# Mutations in a minibinder against a DUF4178 domain-containing protein

The target is a DUF4178 domain-containing protein from Chromatiaceae.

Target sequence: MLTRLILPTLVPRAADYNVRNSPNLHIGDLVMLKITGKWKIIEMEQWDLKFIDEQGPGYFEFKSNNQGSFMFGYVEGEIDFRESESKHSRIEYSWIGQDEMDDASGRGYFEIVNDNEIYGEIFFHQGDSSWVKATKIK

Starting binder sequence: MKPQEFLKIIRKFHKQNDEKGKEKIKKEFREFRKQRKKPSADVTEEELLKFLKNFKDMPDFAKKVLKEFREVEKKN

In silico complex, binder last:
Amino acid sequence: MLTRLILPTLVPRAADYNVRNSPNLHIGDLVMLKITGKWKIIEMEQWDLKFIDEQGPGYFEFKSNNQGSFMFGYVEGEIDFRESESKHSRIEYSWIGQDEMDDASGRGYFEIVNDNEIYGEIFFHQGDSSWVKATKIK
Amino acid sequence: MKPQEFLKIIRKFHKQNDEKGKEKIKKEFREFRKQRKKPSADVTEEELLKFLKNFKDMPDFAKKVLKEFREVEKKN
């Protein structure tokens, strides 16, 4: 029997522990967990799969530390991403990298379509944009 | 060597050059791309040496690229 408060706010039964104040979980963490991993690009608006995969399978990758990367065709970049403040199934990102030999950078987003599919866009700073469809690589 | 690994080597040493050298490396890499029958195929040392023949005026770049290529290939 330890329902009494030996320390008035500290030693918990479930009612004494305020789970809502837990610093470990934000409401958007589900998208951050689901987006984590590597995703094979299966389609883009601007480029066909022959170009996308010309140097190897085109992909986006998202890690648990808000960092990621991508490669398609001759474009490669490092990603910094976070959950969208307006939509729980969506991440937003910025990227910096190279288009062939030229410095390139931009922004984008991805949304979870289902357990194995994401849809989003990549935007180049002062350049092209394209939507992206990708599927989970185990 | 995978094409994406080769591109990374070229980018690495491209950054170490002045604007004239950077422009030449970019031009020669574009010509290398156009000449490959299968862009996704591995880049061989024979192809690399042919590419590097265009850089007799930039021997430090050529030496660094060849050295790095060989070091990476030893690990593969």

All structures and binding effects described here are computed, and none has been measured.

## Step 1: R30M

R30M decreases predicted affinity relative to the starting design. In the binder's second helix, R30 forms a salt bridge with E100, an acidic residue in a target loop. Methionine has no charge to sustain that pairing, and the variant cannot be placed reliably on the target. The starting design is retained.

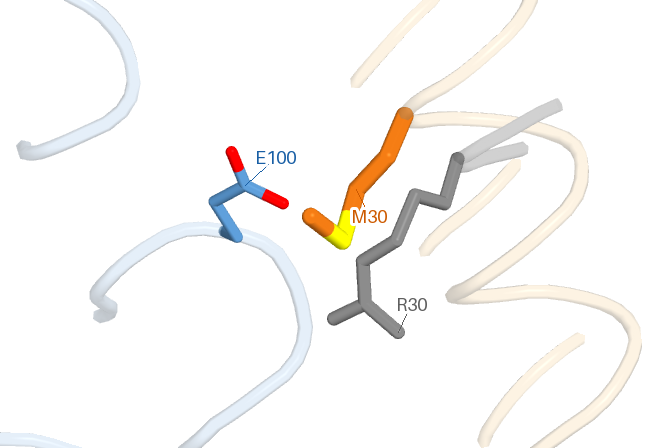
R30M beside target E100, with the old side chain in gray, the new one in orange and target residues in blue. Dashes in these pictures mark polar contacts in a single prediction; only those that persist from model to model count as bonds in the text.

## Step 2: P39I

Predicted affinity decreases with P39I. P39 lies in a binder loop and rests against target E54, whereas the isoleucine variant has no dependable docked structure. Proline restricts the backbone and may hold this loop in a suitable shape, so it stays.

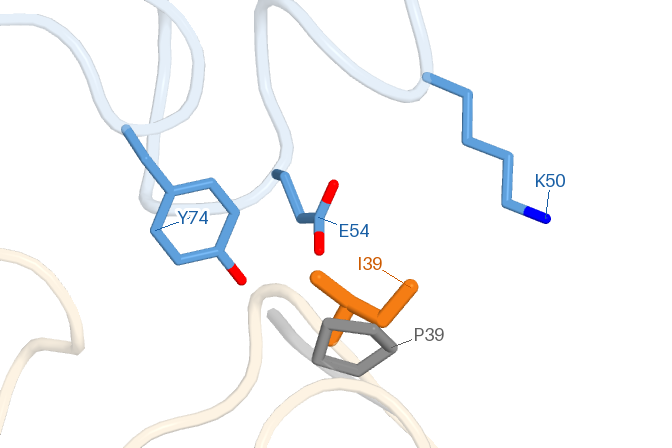
P39I with target K50, E54 and Y74.

## Step 3: L7A + K15N + R33K

Together, L7A + K15N + R33K lower predicted affinity. In the binder's first helix, L7 grazes target Q55, Y74 and M101, and K15 grazes target Q98. In the second helix, R33 lies against target Y74 and E100 and forms a salt bridge with the latter.

The variant's placement is uncertain. Lysine keeps the charge of R33 without its flat guanidinium group, which could matter beside an aromatic ring, but the mutations cannot be judged separately. None is kept.

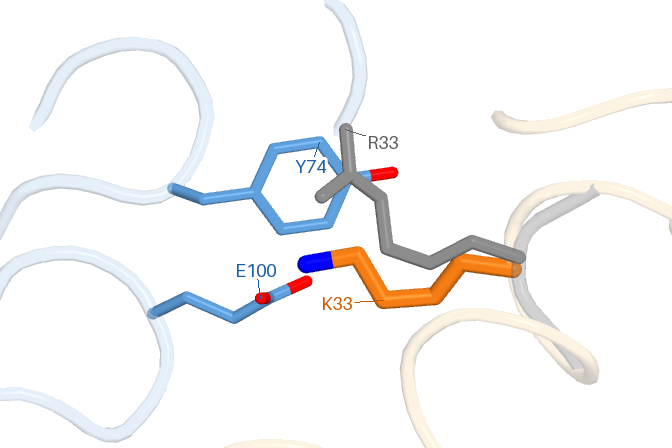
R33K with target Y74 and E100, the variant overlaid on the earlier design's pose.

## Step 4: R30F

R30F increases predicted affinity and becomes the best design so far. The salt bridge to target E100 gives way to a glancing contact from the phenyl ring, while binder R11 gains contact with target M101.

The salt bridge is therefore dispensable, and its loss alone is unlikely to explain step 1. Phenylalanine may help neighboring residues settle against the target in a way that flexible methionine does not, though its own contact explains little.

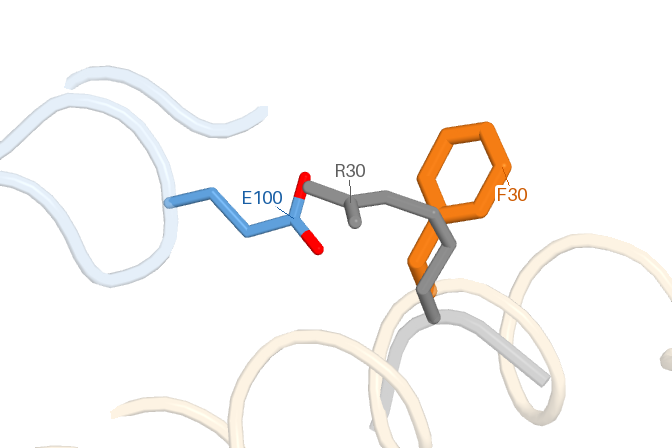
R30F beside target E100.

## Step 5: F29Y

Predicted affinity rises again when F29Y is added, and the mutation is carried forward. In the binder's second helix, either ring sits against target Y74, E100 and M101. A backbone hydrogen bond between binder S40 and target E54, present at the start but since lost, returns. The added hydroxyl may suit this partly polar surface, although it makes no identified hydrogen bond itself.

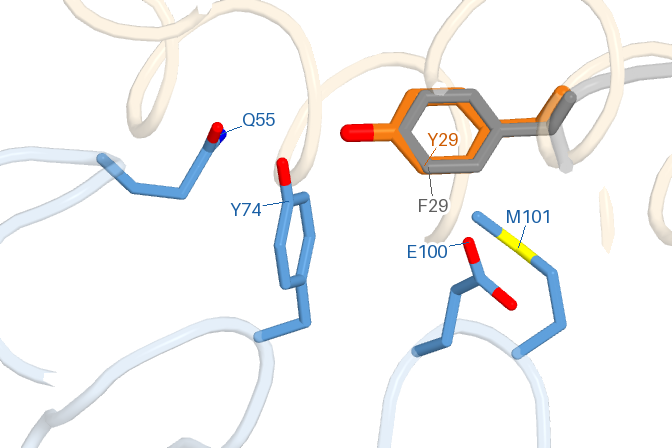
F29Y with target Q55, Y74, E100 and M101.

## Step 6: Q4K

Q4K leaves predicted affinity essentially unchanged. In the binder's first helix, Q4 touches M71 and hydrogen-bonds to E76, both on target strands. Lysine keeps the M71 contact, reaches target Q55 and forms a salt bridge with E76.

Meanwhile, binder K8 loses its own salt bridge to E76, and binder S40 loses its backbone bond to target E54. Gains and losses plausibly cancel, and the mutation is not adopted at this step.

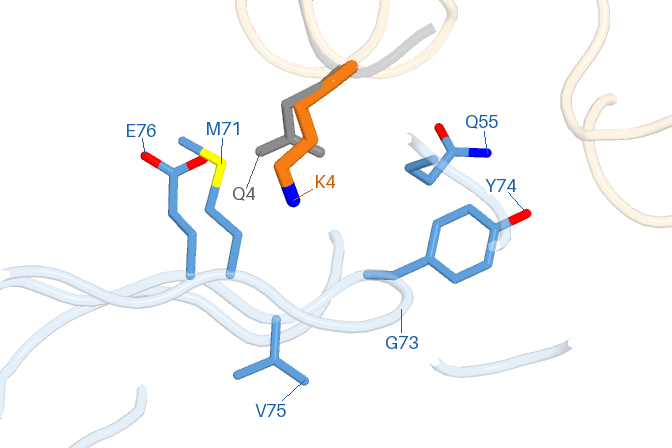
Q4K with target Q55, M71, G73, Y74, V75 and E76.

## Step 7: R11K

R11K causes a large decrease in predicted affinity. From the binder's first helix, R11 hydrogen-bonds to the backbone of target Y74 and E100, forms a salt bridge with E76 and contacts Q98 and M101. With lysine, no reliable binding arrangement emerges. Positive charge alone seems insufficient, probably because arginine's longer reach and branched tip let it engage several acceptors at once. R11 is retained.

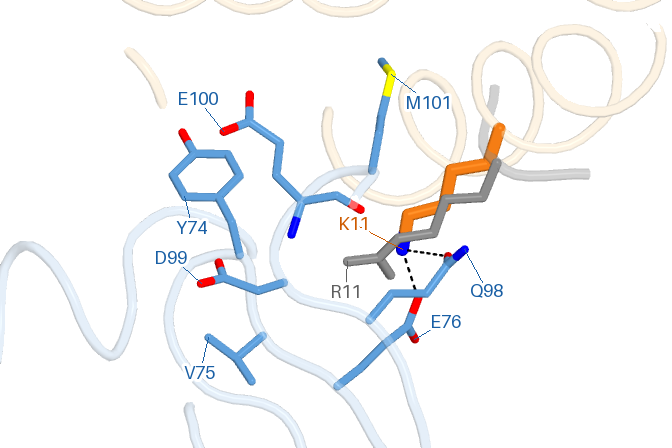
R11K with target Y74, V75, E76, Q98, D99, E100 and M101.

## Step 8: A41G

With A41G, predicted affinity stays about the same. Neither alanine nor glycine makes a persistent target contact from this binder loop position, consistent with the methyl group contributing little. The best design so far keeps A41.

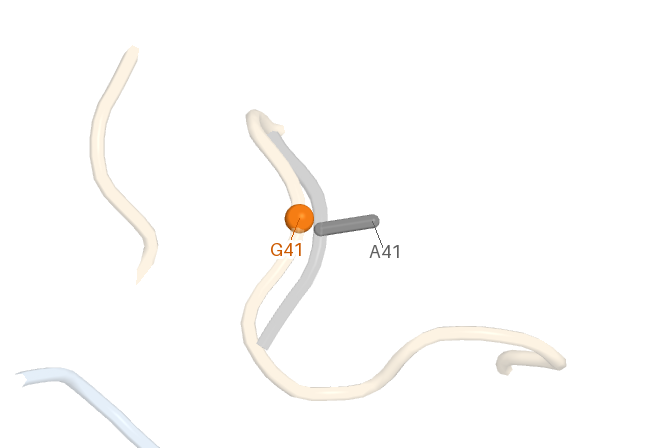
A41G, with no target residue near enough to be drawn.

## Step 9: Q4K + K8D + N17S

The combination Q4K + K8D + N17S increases predicted affinity substantially, and all three mutations are carried forward. Binder K4 again contacts target Q55 and M71 and pairs with E76. Binder D8 replaces a salt bridge to E76 with a nearby like charge, normally unfavorable. Binder loop position 17 has no lasting target contact before or after. Elsewhere, binder K26 gains packing against target D102, and binder S40 loses its backbone bond to target E54.

Since Q4K alone made no clear difference, the gain appears to require K8D, N17S or both. One possibility is that D8, a helical turn from K4, steadies the lysine and removes a competitor for E76, but the contacts do not establish this.

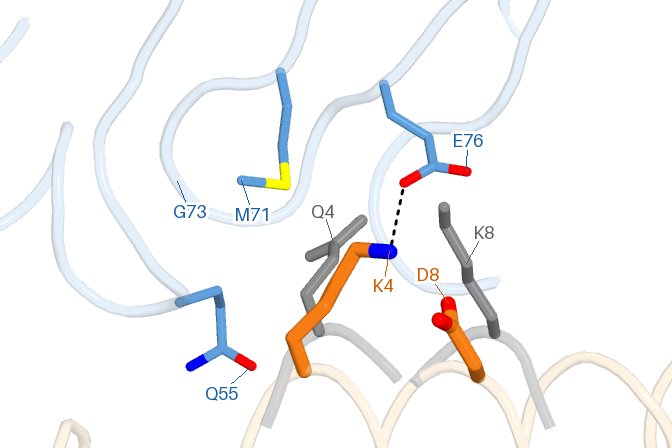
Q4K and K8D with target Q55, M71, G73 and E76.

## Step 10: K4L + D8V + H14F

Predicted affinity falls sharply with K4L + D8V + H14F, and the set is discarded. These first-helix mutations put hydrophobic residues in place of K4, which pairs with target E76, D8, which lies near that glutamate, and H14, which touches target M101. The resulting complex is too uncertain to interpret. Removing the like charge at position 8 does not rescue the combination, and individual effects are unresolved.

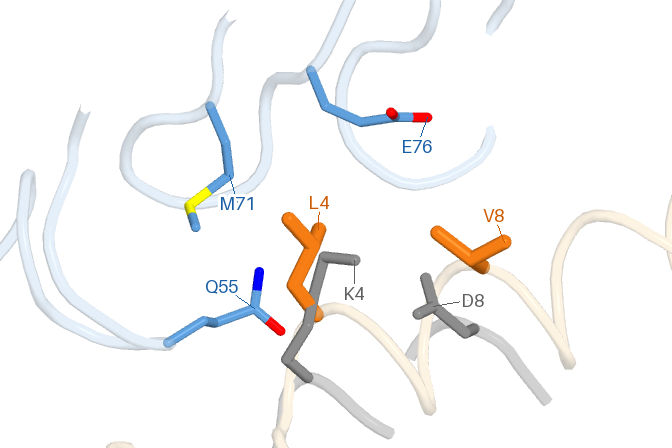
K4L and D8V with target Q55, M71 and E76.

## Step 11: R11H

R11H strongly decreases predicted affinity, leaving the binder without a well-defined position on the target. Histidine is shorter than arginine and mostly uncharged at neutral pH. It probably cannot connect target E76 with the backbone of Y74 and E100, so R11 stays.

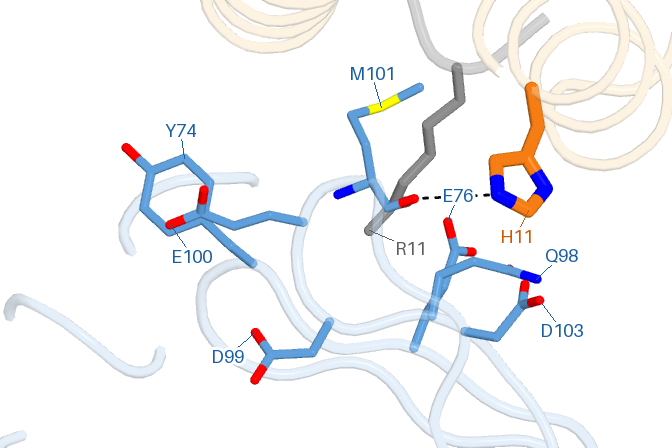
R11H with target Y74, E76, Q98, D99, E100, M101 and D103.

## Step 12: P3K + L7I + F30S

A large drop in predicted affinity follows P3K + L7I + F30S. The original binder residues make only light contacts: P3 with target E54 and Q55, L7 with Q55, Y74 and M101, and F30 with E100. In the variant, the binder shifts. Its K3 and I7 meet target Y74 and E100, K3 forms a salt bridge with E100, and S30 skims target D102.

Binder K26 gains a salt bridge to target D103, while binder Y29 and R33 gain hydrogen bonds to target E100 and the D99 backbone, respectively. However, binder K4 leaves target M71 and E76, and D8 also moves away from E76. The new contacts seem not to compensate, though no single mutation can be blamed. None is kept.

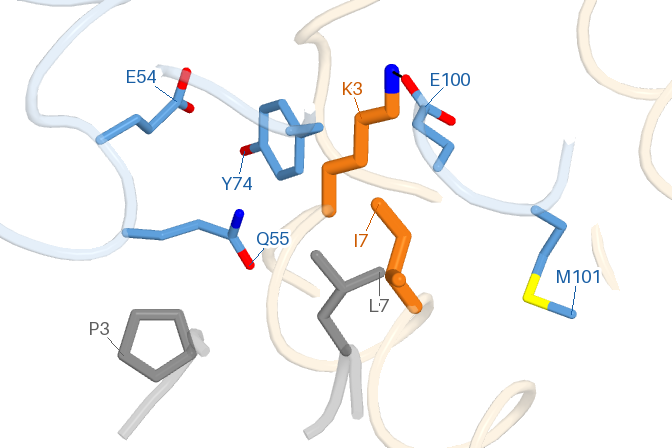
L7I and P3K with target E54, Q55, Y74, E100 and M101.

## Step 13: K4L

On its own, K4L markedly decreases predicted affinity and is dropped. Binder L4 still touches target M71 and lies against E76, but the salt bridge and the contact with target Q55 disappear. Both glutamine and lysine offer E76 a polar partner, whereas leucine probably shields the carboxylate from water without satisfying it. This may also contribute to the result of step 10.

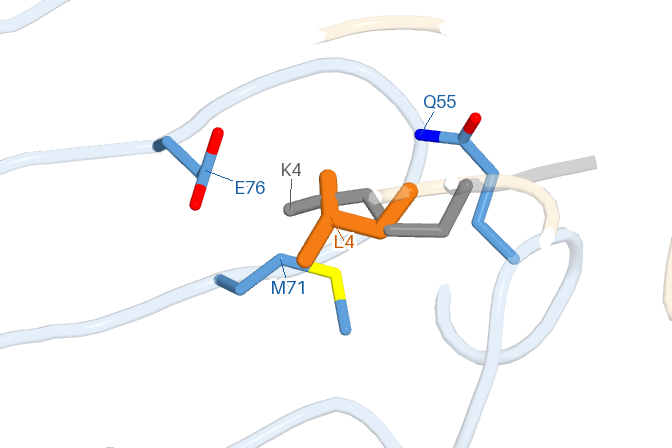
K4L with target Q55, M71 and E76.

## Step 14: P3K

Predicted affinity is much lower with P3K alone. Where binder P3 only brushes target E54 and Q55, lysine forms a salt bridge with E54, contacts Q55 and Y74, and hydrogen-bonds to Y74. Binder S40 also gains a hydrogen bond to the E54 backbone.

These added contacts do not explain the decrease. Proline may favor the start of the first helix, or fit better because it is compact, and it is retained.

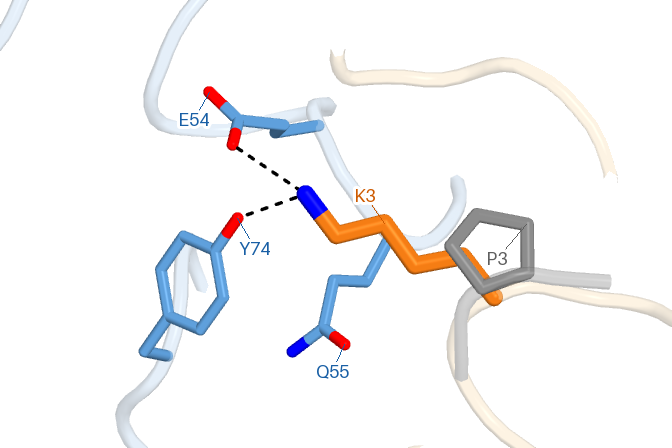
P3K with target E54, Q55 and Y74.

## Step 15: P3Y

P3Y likewise produces a steep decrease in predicted affinity. The new ring settles against target Y74, and binder Y29 loses its contact with that residue. Lysine and tyrosine at position 3 both reach Y74, and both fare poorly, suggesting that a large side chain here intrudes on an already well-served surface. P3 stays.

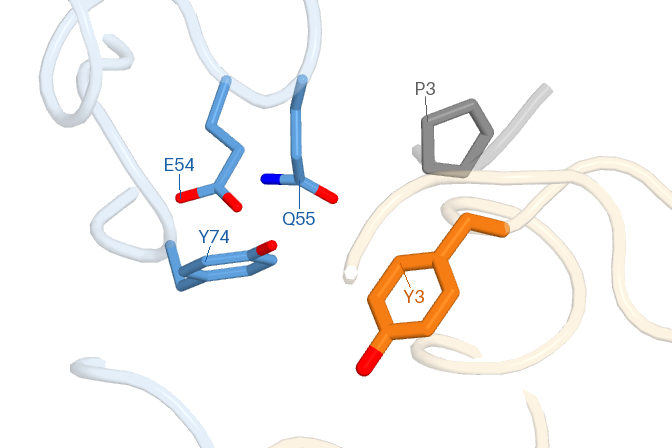
P3Y with target E54, Q55 and Y74.

## Step 16: Y29D

Y29D lowers predicted affinity greatly and is not kept. Binder Y29 covers target Y74, E100 and M101, while the aspartate variant yields no trustworthy complex. Aspartate removes the broad ring shared by phenylalanine and tyrosine and would bring negative charge near E100. Both changes are plausible causes.

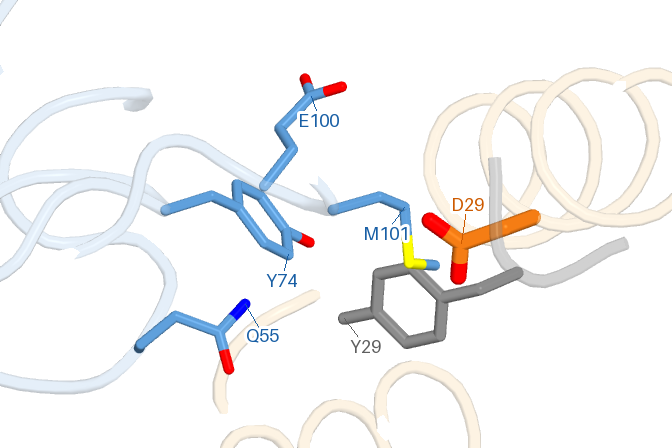
Y29D with target Q55, Y74, E100 and M101.

## Step 17: F30Y

With F30Y, predicted affinity decreases considerably. Binder F30 only skims target E100, but tyrosine lies against E100 and M101 and hydrogen-bonds to D102 and the backbone of D99 and M101. Binder L7 gains packing against target E100 and M101, and binder Y29 gains a hydrogen bond to E100.

At the same time, binder K4 loses its contact with target Q55, R11 with M101, and K26 its packing against D102. The hydroxyl may draw the ring into the target loop at the expense of better interactions. F30 is retained.

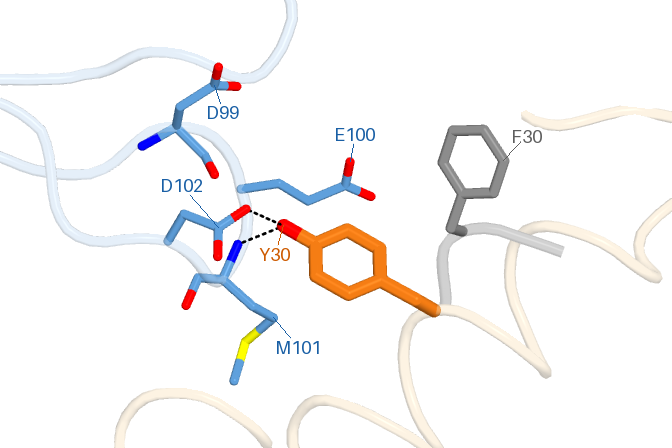
F30Y with target D99, E100, M101 and D102.

## Step 18: R11E

Reversing the charge through R11E severely decreases predicted affinity, and the binder's placement becomes unreliable. Glutamate would repel target E76 and cannot donate hydrogen bonds to the backbone of Y74 and E100. Together with the lysine and histidine results, this suggests a need for both the charge and the shape of arginine, which stays.

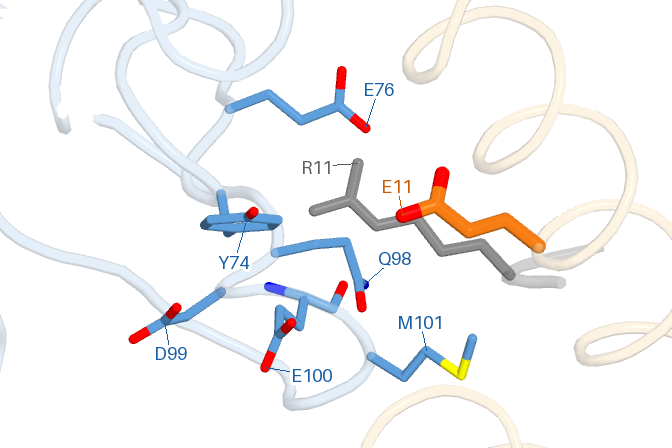
R11E with target Y74, E76, Q98, D99, E100 and M101.

## Step 19: K26I

Predicted affinity drops steeply with K26I, which is not adopted. From the binder's second helix, K26 lies along target M101 and D102 and forms a salt bridge with D102. The isoleucine variant has no credible docked model. A short, branched, uncharged side chain probably cannot combine contact with methionine and pairing with aspartate as lysine does.

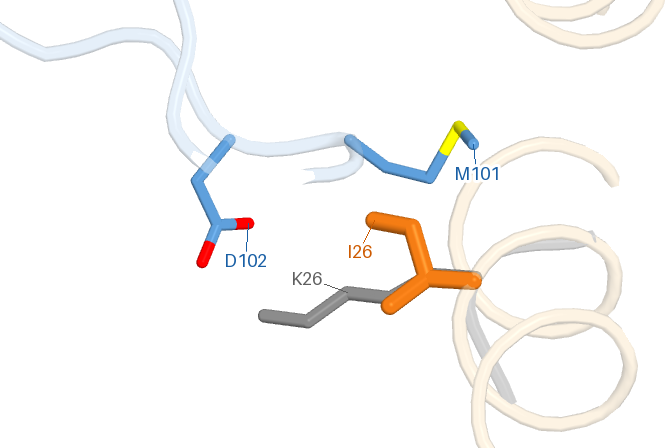
K26I with target M101 and D102, the variant overlaid on the earlier design's pose.

## Final design

The best design overall comes from step 9 and carries Q4K + K8D + N17S + F29Y + R30F. Its predicted affinity is far higher than that of the starting design, and its interface is modelled with confidence.

Final binder sequence: MKPKEFLDIIRKFHKQSDEKGKEKIKKEYFEFRKQRKKPSADVTEEELLKFLKNFKDMPDFAKKVLKEFREVEKKN

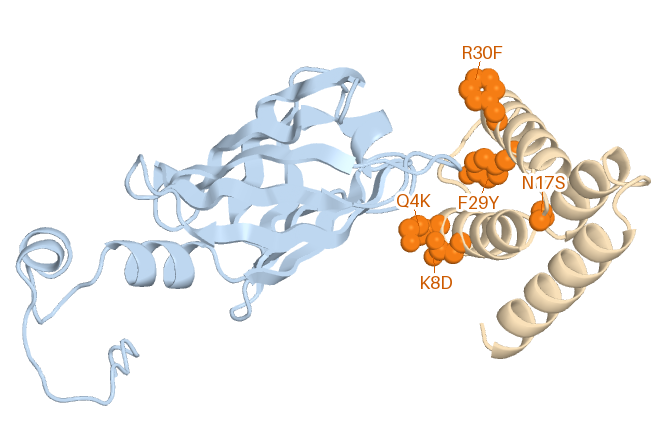
The whole final complex, with the target in pale blue, the binder in pale orange and side chains that differ from the start as orange spheres.

## What the predictions favor

The predictions favor a binder that meets the target's acidic residues with long, positive side chains while covering Y74 and M101. Binder position 11 calls for arginine, linking target E76 to the backbone of Y74 and E100. Position 4 needs a polar partner for E76, with lysine favored in the company of D8 and S17. Binder K26 pairs with target D102, and binder R33 with E100, although R33 is never changed alone.

Binder position 29 favors an aromatic ring against target Y74, E100 and M101, preferably tyrosine, whereas position 30 favors phenylalanine over tyrosine, arginine or methionine. Binder I10 and H14 also contact M101, but their individual contributions are untested. Proline is preferred at binder positions 3 and 39, near target E54.

The changes to avoid are replacing R11, putting aliphatic residues at positions 4 or 26, introducing acid at position 29 and adding bulk at position 3. Extra hydrogen bonds or salt bridges do not by themselves ensure higher predicted affinity, particularly when established contacts are displaced.